Replacements in a nanobody against an IS200-like transposase

The target was a transposase IS200-like domain-containing protein from the Terrabacteria group: MARKARRVELEGVYHIRQFGSSSRKLFESKEDKFKFLELIKASKKKYGYKLYAYCLENDNAYHLVVYANGSDLSKIMKSLNIAYAMYIKSDQPIFKDRYKSVLIEDECVFERICEEIRCNKVNGSCFNSEIDICDHDNPFHAACKLCLKTTKEALERLEQIACAKSLKTHDLIKDKSLRNQLIVDFRKNSILSLKELGELFGGLSESSVCKILKLEK

The starting nanobody, numbered sequentially along its chain, was: EVQLVESGGGLVQPGGSLRLSCAASGSIFSDGPFAWYRQAPGKGRELVAGIAEDGGKLYADSVKGRFTISRDNAKNTLYLQMNSLRPEDTAVYYCAFVYDDDDDGNYEFYWGQGTLVTVSS

Predicted starting complex, target first:
């Protein structure tokens, strides 16, 4: 297959990994880390992208979870990395290679990656908790004017559905096929977390809910 | 090949102003980011101001609010407007072009010869 030029990444949510060189650490002080976060904050304002999680890993890498929001991801990343390189001004390369980007295709992968990044589960110690520069919406749920917004609203809706079928809520969720279809519908029509959906539908684990959502696609 | 020639340095009293210019040749000016650095006697070079391909600007904390970087693509010229100058601004000022030809994160710096700015009474 012939080689292709890098495609312009204007949409989608991406997990980005950038590694520092072997000749020096990417972040040699706390001041360097704070400067990099300052550059991200300015970059977000300039390009209008959304950042859902970040981690400055082992002083020699960074992770970002980004929605480009119509801006060119490669231009965003080039601008950020050049600004940091100008700040550091090293006689040696500060990056190992091009950043890596992986499309995050569904909410379950998104939640897992973000949790790993936020909880320092990404290869040892991470700097990710002192400054909150992240967006808190969910990019896999479109804004919904009539969306269920609370667990209370969702329970009331579930009770209405059960009543319409002349069932108790408990009996409704015992039917796995019906339960699974309702989980898919509620995900589409609410902003509840996957953990909250699991609790609503009989105490399912987040991983069980993720499995159900993937199989119903 | 990129060549950079700075001008506009000189002696100025504290509180005064200077405008530095950097004439660029080699026809890649509009595609690359530029920066001003300075080197005081006995110190390393430090970033003063940078300007990205898309016009985004970056300033050292010590000059923020006093210095303004700009460029004129029609003249292939980079500028540094320096206001409210202080004795600690005394340095050789260098124009730099920062280049990354294949997006691999390995940036090359192309430097001018420098122009001396002296701030003293």

Every structure and effect on binding below is a structure prediction model's presumably reasonable guess, and none was measured.

The variant F34L+A52W+D54E+D102S was predicted to bind far worse than the starting design, which remained the parent. The binder's D54 had formed a salt bridge with target K46 and a hydrogen bond with target Y47, while the other replaced residues had made little or no contact. The variant could not be placed reliably, so the cause stayed unclear.

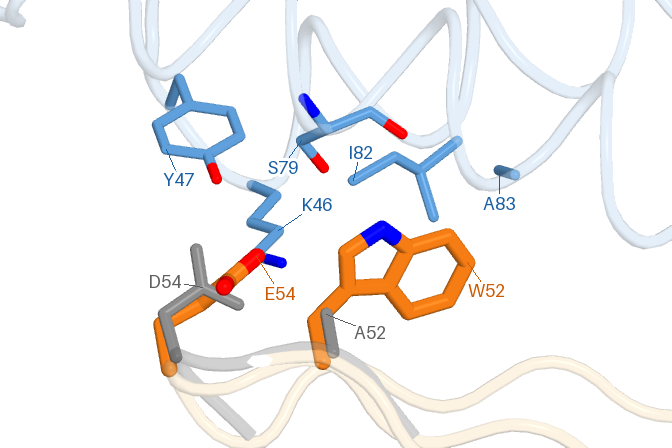
D54E and A52W are laid onto the parent's pose near target K46, Y47 and I82, with old side chains gray, new ones orange and target residues blue. These views use one predicted model apiece and draw its polar contacts as dashes; a bond that most other predictions lack is treated as absent in the text.

D54M+Y59Q was predicted to impair binding. Again no reliable pose emerged. Since the binder's Y59 had only grazed target K35, losing the carboxylate that paired with target K46 seemed the likelier cause.

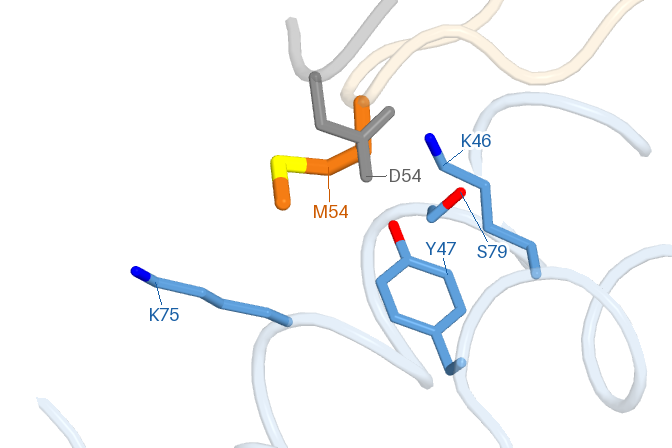
D54M is shown with target K46, Y47, K75 and S79.

E53D left predicted binding about the same and was not kept. The shorter aspartate scarcely reached target K78, with which glutamate had formed a salt bridge, suggesting that this bridge contributed little.

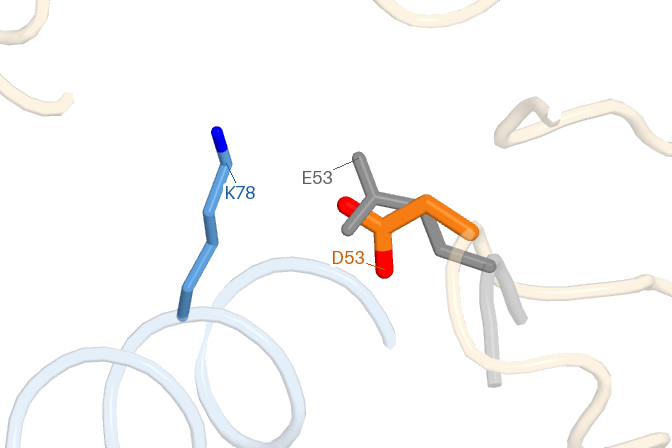
E53D is shown beside target K78.

G56I+Y107L was predicted to improve binding and became the parent. Where glycine had hardly met the target, isoleucine packed against its A42, S43 and K46. Leucine kept the tyrosine's contacts with target I82 and A85, exchanging N81 and F95 for M86. The binder's D54 also traded its salt bridge for a backbone hydrogen bond to target K46 and gained a hydrogen bond to target S79. Nonpolar packing on the helices plausibly helped, though neither replacement was tried alone.

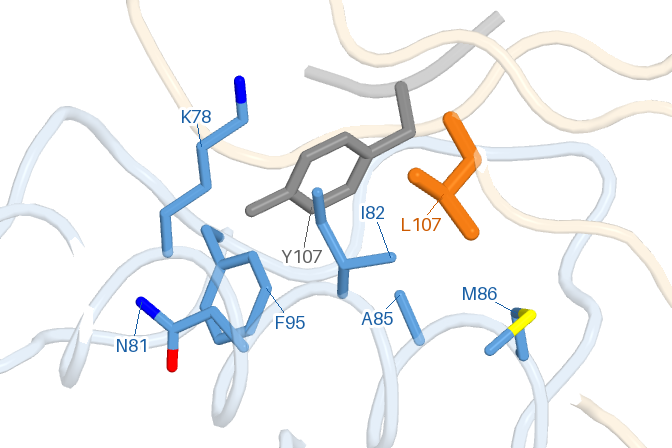
Y107L is shown with target N81, I82, A85, M86 and F95.

With I56Q+N106S, the nanobody was predicted to bind far worse. It had no dependable pose. In the parent, the binder's N106 had rested against target P93 and F95 and hydrogen-bonded to the backbone of I94 and F95. Serine may have been too short for those bonds, and glutamine too polar to replace isoleucine's packing.

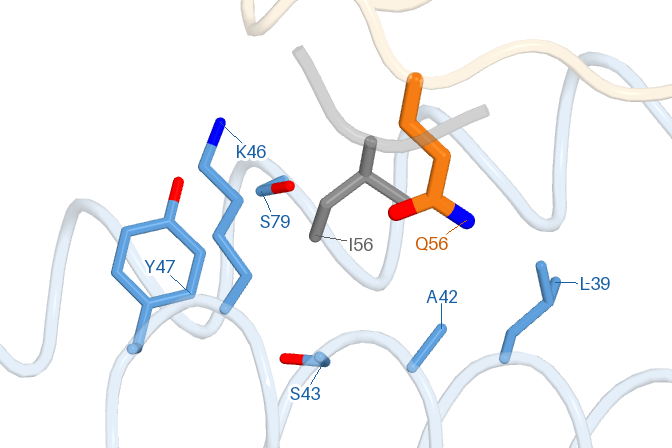
I56Q is shown with target A42, S43 and K46.

Y59R+L107F was predicted to bind worse. Binder position 59 lost its backbone hydrogen bond to target K35, and the salt bridges from binder D61 and K64 to target K35 and E38 disappeared. Phenylalanine returned to the original tyrosine's contacts and left target M86. Either change could have been responsible.

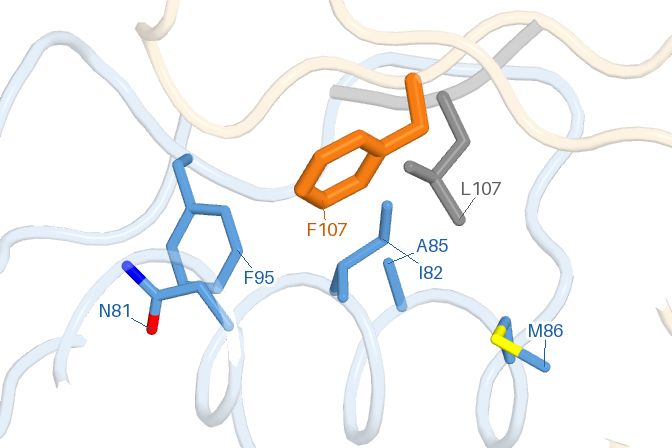
L107F is shown with target N81, I82, A85, M86 and F95.

D100N+D104G+L107F+F109M was predicted to impair binding. Asparagine still lay against target I82, but glycine gave up the contact with target D97, phenylalanine kept only target A85, and methionine lost target K89. The binder's N106 also lost its hydrogen bonds to the target backbone, suggesting a general loosening of the CDR3 loop.

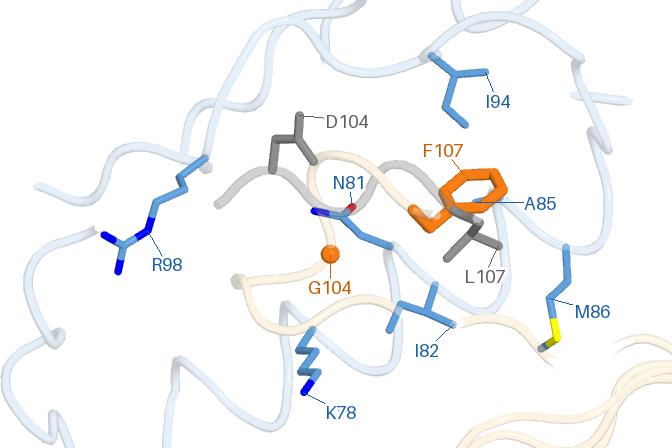
L107F and D104G are shown with target N81, I82, A85 and M86.

On its own, D100S was predicted to impair binding. Both side chains packed against target I82, so the local contacts did not explain the result. Farther away, binder L58 lost contact with target K35.

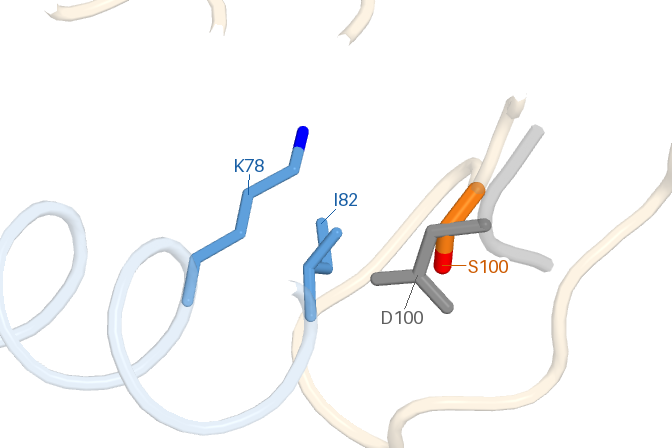
D100S is shown with target K78 and I82.

The A52L variant was predicted to bind better and was carried forward. Alanine had made no consistent contact, whereas leucine reached target S79, I82, A83 and M86. Because the replacement came alone, the gain belonged to it, probably because the longer nonpolar side chain covered a largely hydrophobic helix face.

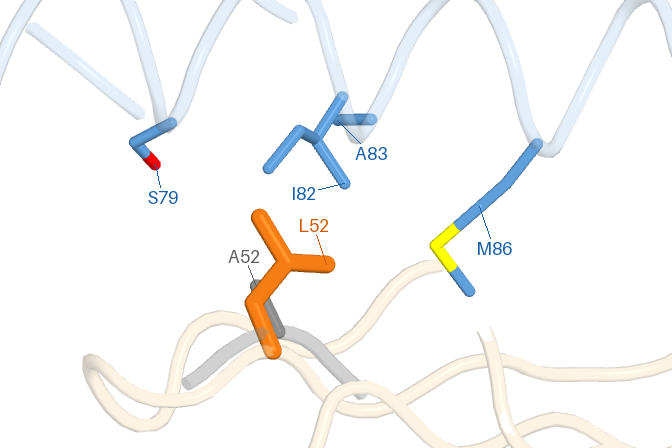
A52L is shown with target S79, I82, A83 and M86.

P33V+D54Q+L58Y+N106V was predicted to impair binding greatly. Binder V33 and Y58 both reached target M86, but Q54 lost the hydrogen bonds to target K46, Y47 and S79, and V106 those to the target's I94 and F95 backbone. The binder's Y37 also let go of target M86 and K89. New packing apparently could not make up for the lost polar contacts.

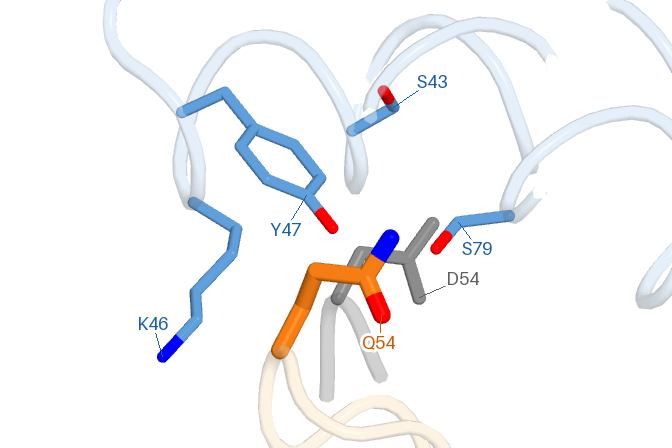
D54Q is shown with target K46, Y47 and S79, with the parent laid onto the new pose.

D102F made no appreciable difference to predicted binding and was dropped. Either side chain only brushed target R98, which may explain why so large a chemical change mattered so little.

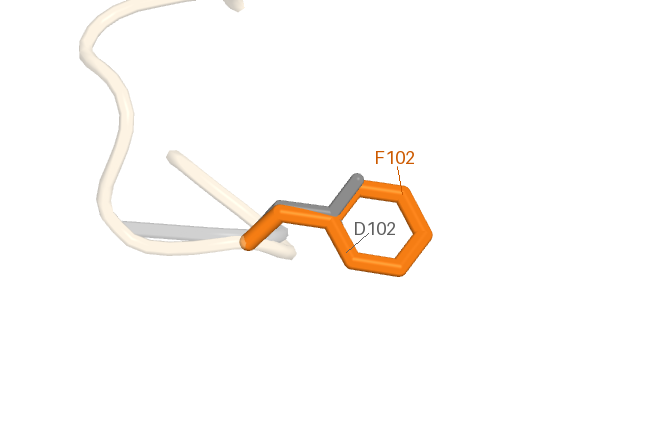
D102F is shown with no target residue near enough to draw.

P33N+L58V+D103Y+D104G was predicted to improve binding, giving a new parent. Tyrosine packed against target S74, K78, R98 and Y99, and the backbone hydrogen bond at that position moved from target R98 to N81. Valine met target L39 instead of A83. Asparagine and glycine made only glancing contacts, and binder N106 lost its hydrogen bonds to the target backbone. The tyrosine was conspicuous, but contacts alone could not assign the credit.

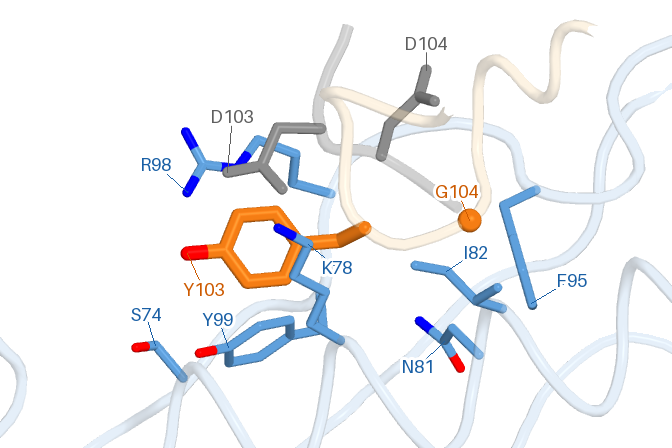
D103Y and D104G are shown with target S74, K78, N81, R98 and Y99.

G50N+D54Y+Y103D+L107F was predicted to bind far worse. Asparagine gained packing on target M86 as phenylalanine left it. Binder Y54 lost the aspartate's hydrogen bonds to target Y47 and S79, binder D103 made only faint contact, and binder D61 lost its salt bridge to target K35. The damage may have had several sources.

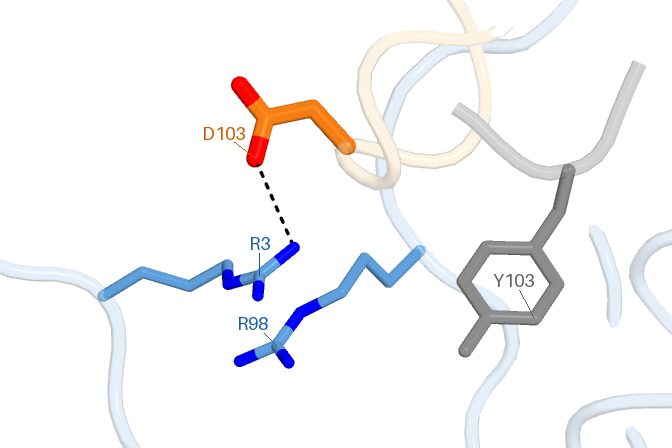
Y103D is shown with target R3 and R98, with the parent laid onto the new pose.

Y103T was predicted to bind about as well as the parent, which was retained. Threonine lost the tyrosine's packing and merely skimmed target D97 and R98, while binder N33 and L47 gained contact with target M86, and binder N106 with target P93. Either these contacts compensated or the ring mattered less than it appeared to.

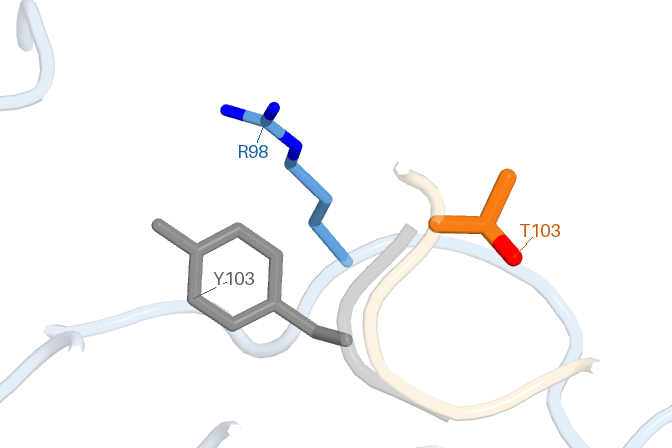
Y103T is shown with target R98, with the parent laid onto the new pose.

L52D+Y103R was predicted to impair binding severely. Aspartate hydrogen-bonded to target S79 but gave up leucine's packing, and arginine left the tyrosine's site for target R3. Since threonine had been tolerated at binder position 103, putting a charge against the hydrophobic helix face seemed the likelier cause, although arginine may have contributed.

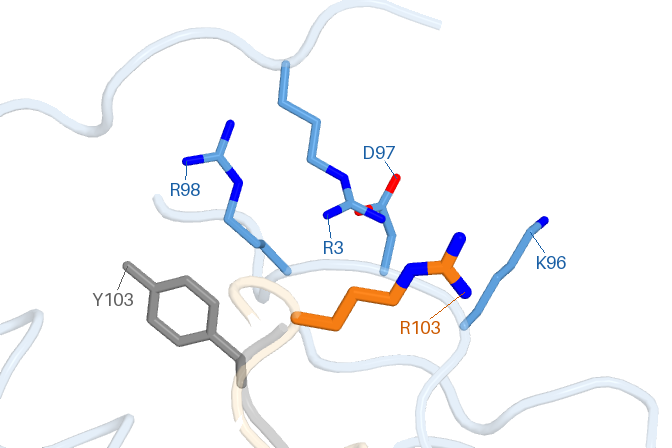
Y103R is shown with target R3, K96, D97 and R98, with the parent laid onto the new pose.

The best design carried P33N+A52L+G56I+L58V+D103Y+D104G+Y107L and was predicted to bind far better than the start, with a confidently modelled interface.

Its sequence was: EVQLVESGGGLVQPGGSLRLSCAASGSIFSDGNFAWYRQAPGKGRELVAGILEDGIKVYADSVKGRFTISRDNAKNTLYLQMNSLRPEDTAVYYCAFVYDDDYGGNLEFYWGQGTLVTVSS

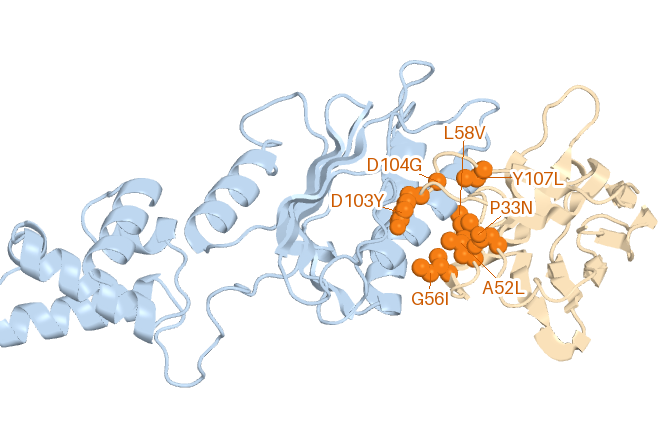
The final complex shows the target in pale blue and the binder in pale orange, with side chains that differ from the start as orange spheres.

Overall, the predictions favored aliphatic side chains against the target's helices. The clearest case was leucine at binder position 52, covering target S79, I82, A83 and M86. Binder I56, against target S43 and K46, and binder L107, against target A85 and M86, were favored as a pair. Around this packing, the best design kept binder D54 hydrogen-bonded to target Y47 and S79, binder D61 and K64 paired with target K35 and E38, and the binder's aromatic Y37, F109 and W111 against target K89. Aspartate was preferred to serine at binder position 100, while positions 53, 102 and 103 each tolerated a replacement.

The predictions disfavored variants that replaced the binder's D54 or carried tryptophan or aspartate at 52, glutamine at 56, or phenylalanine at 107. Each of those came with other replacements, so the case for avoiding any one of them remained tentative.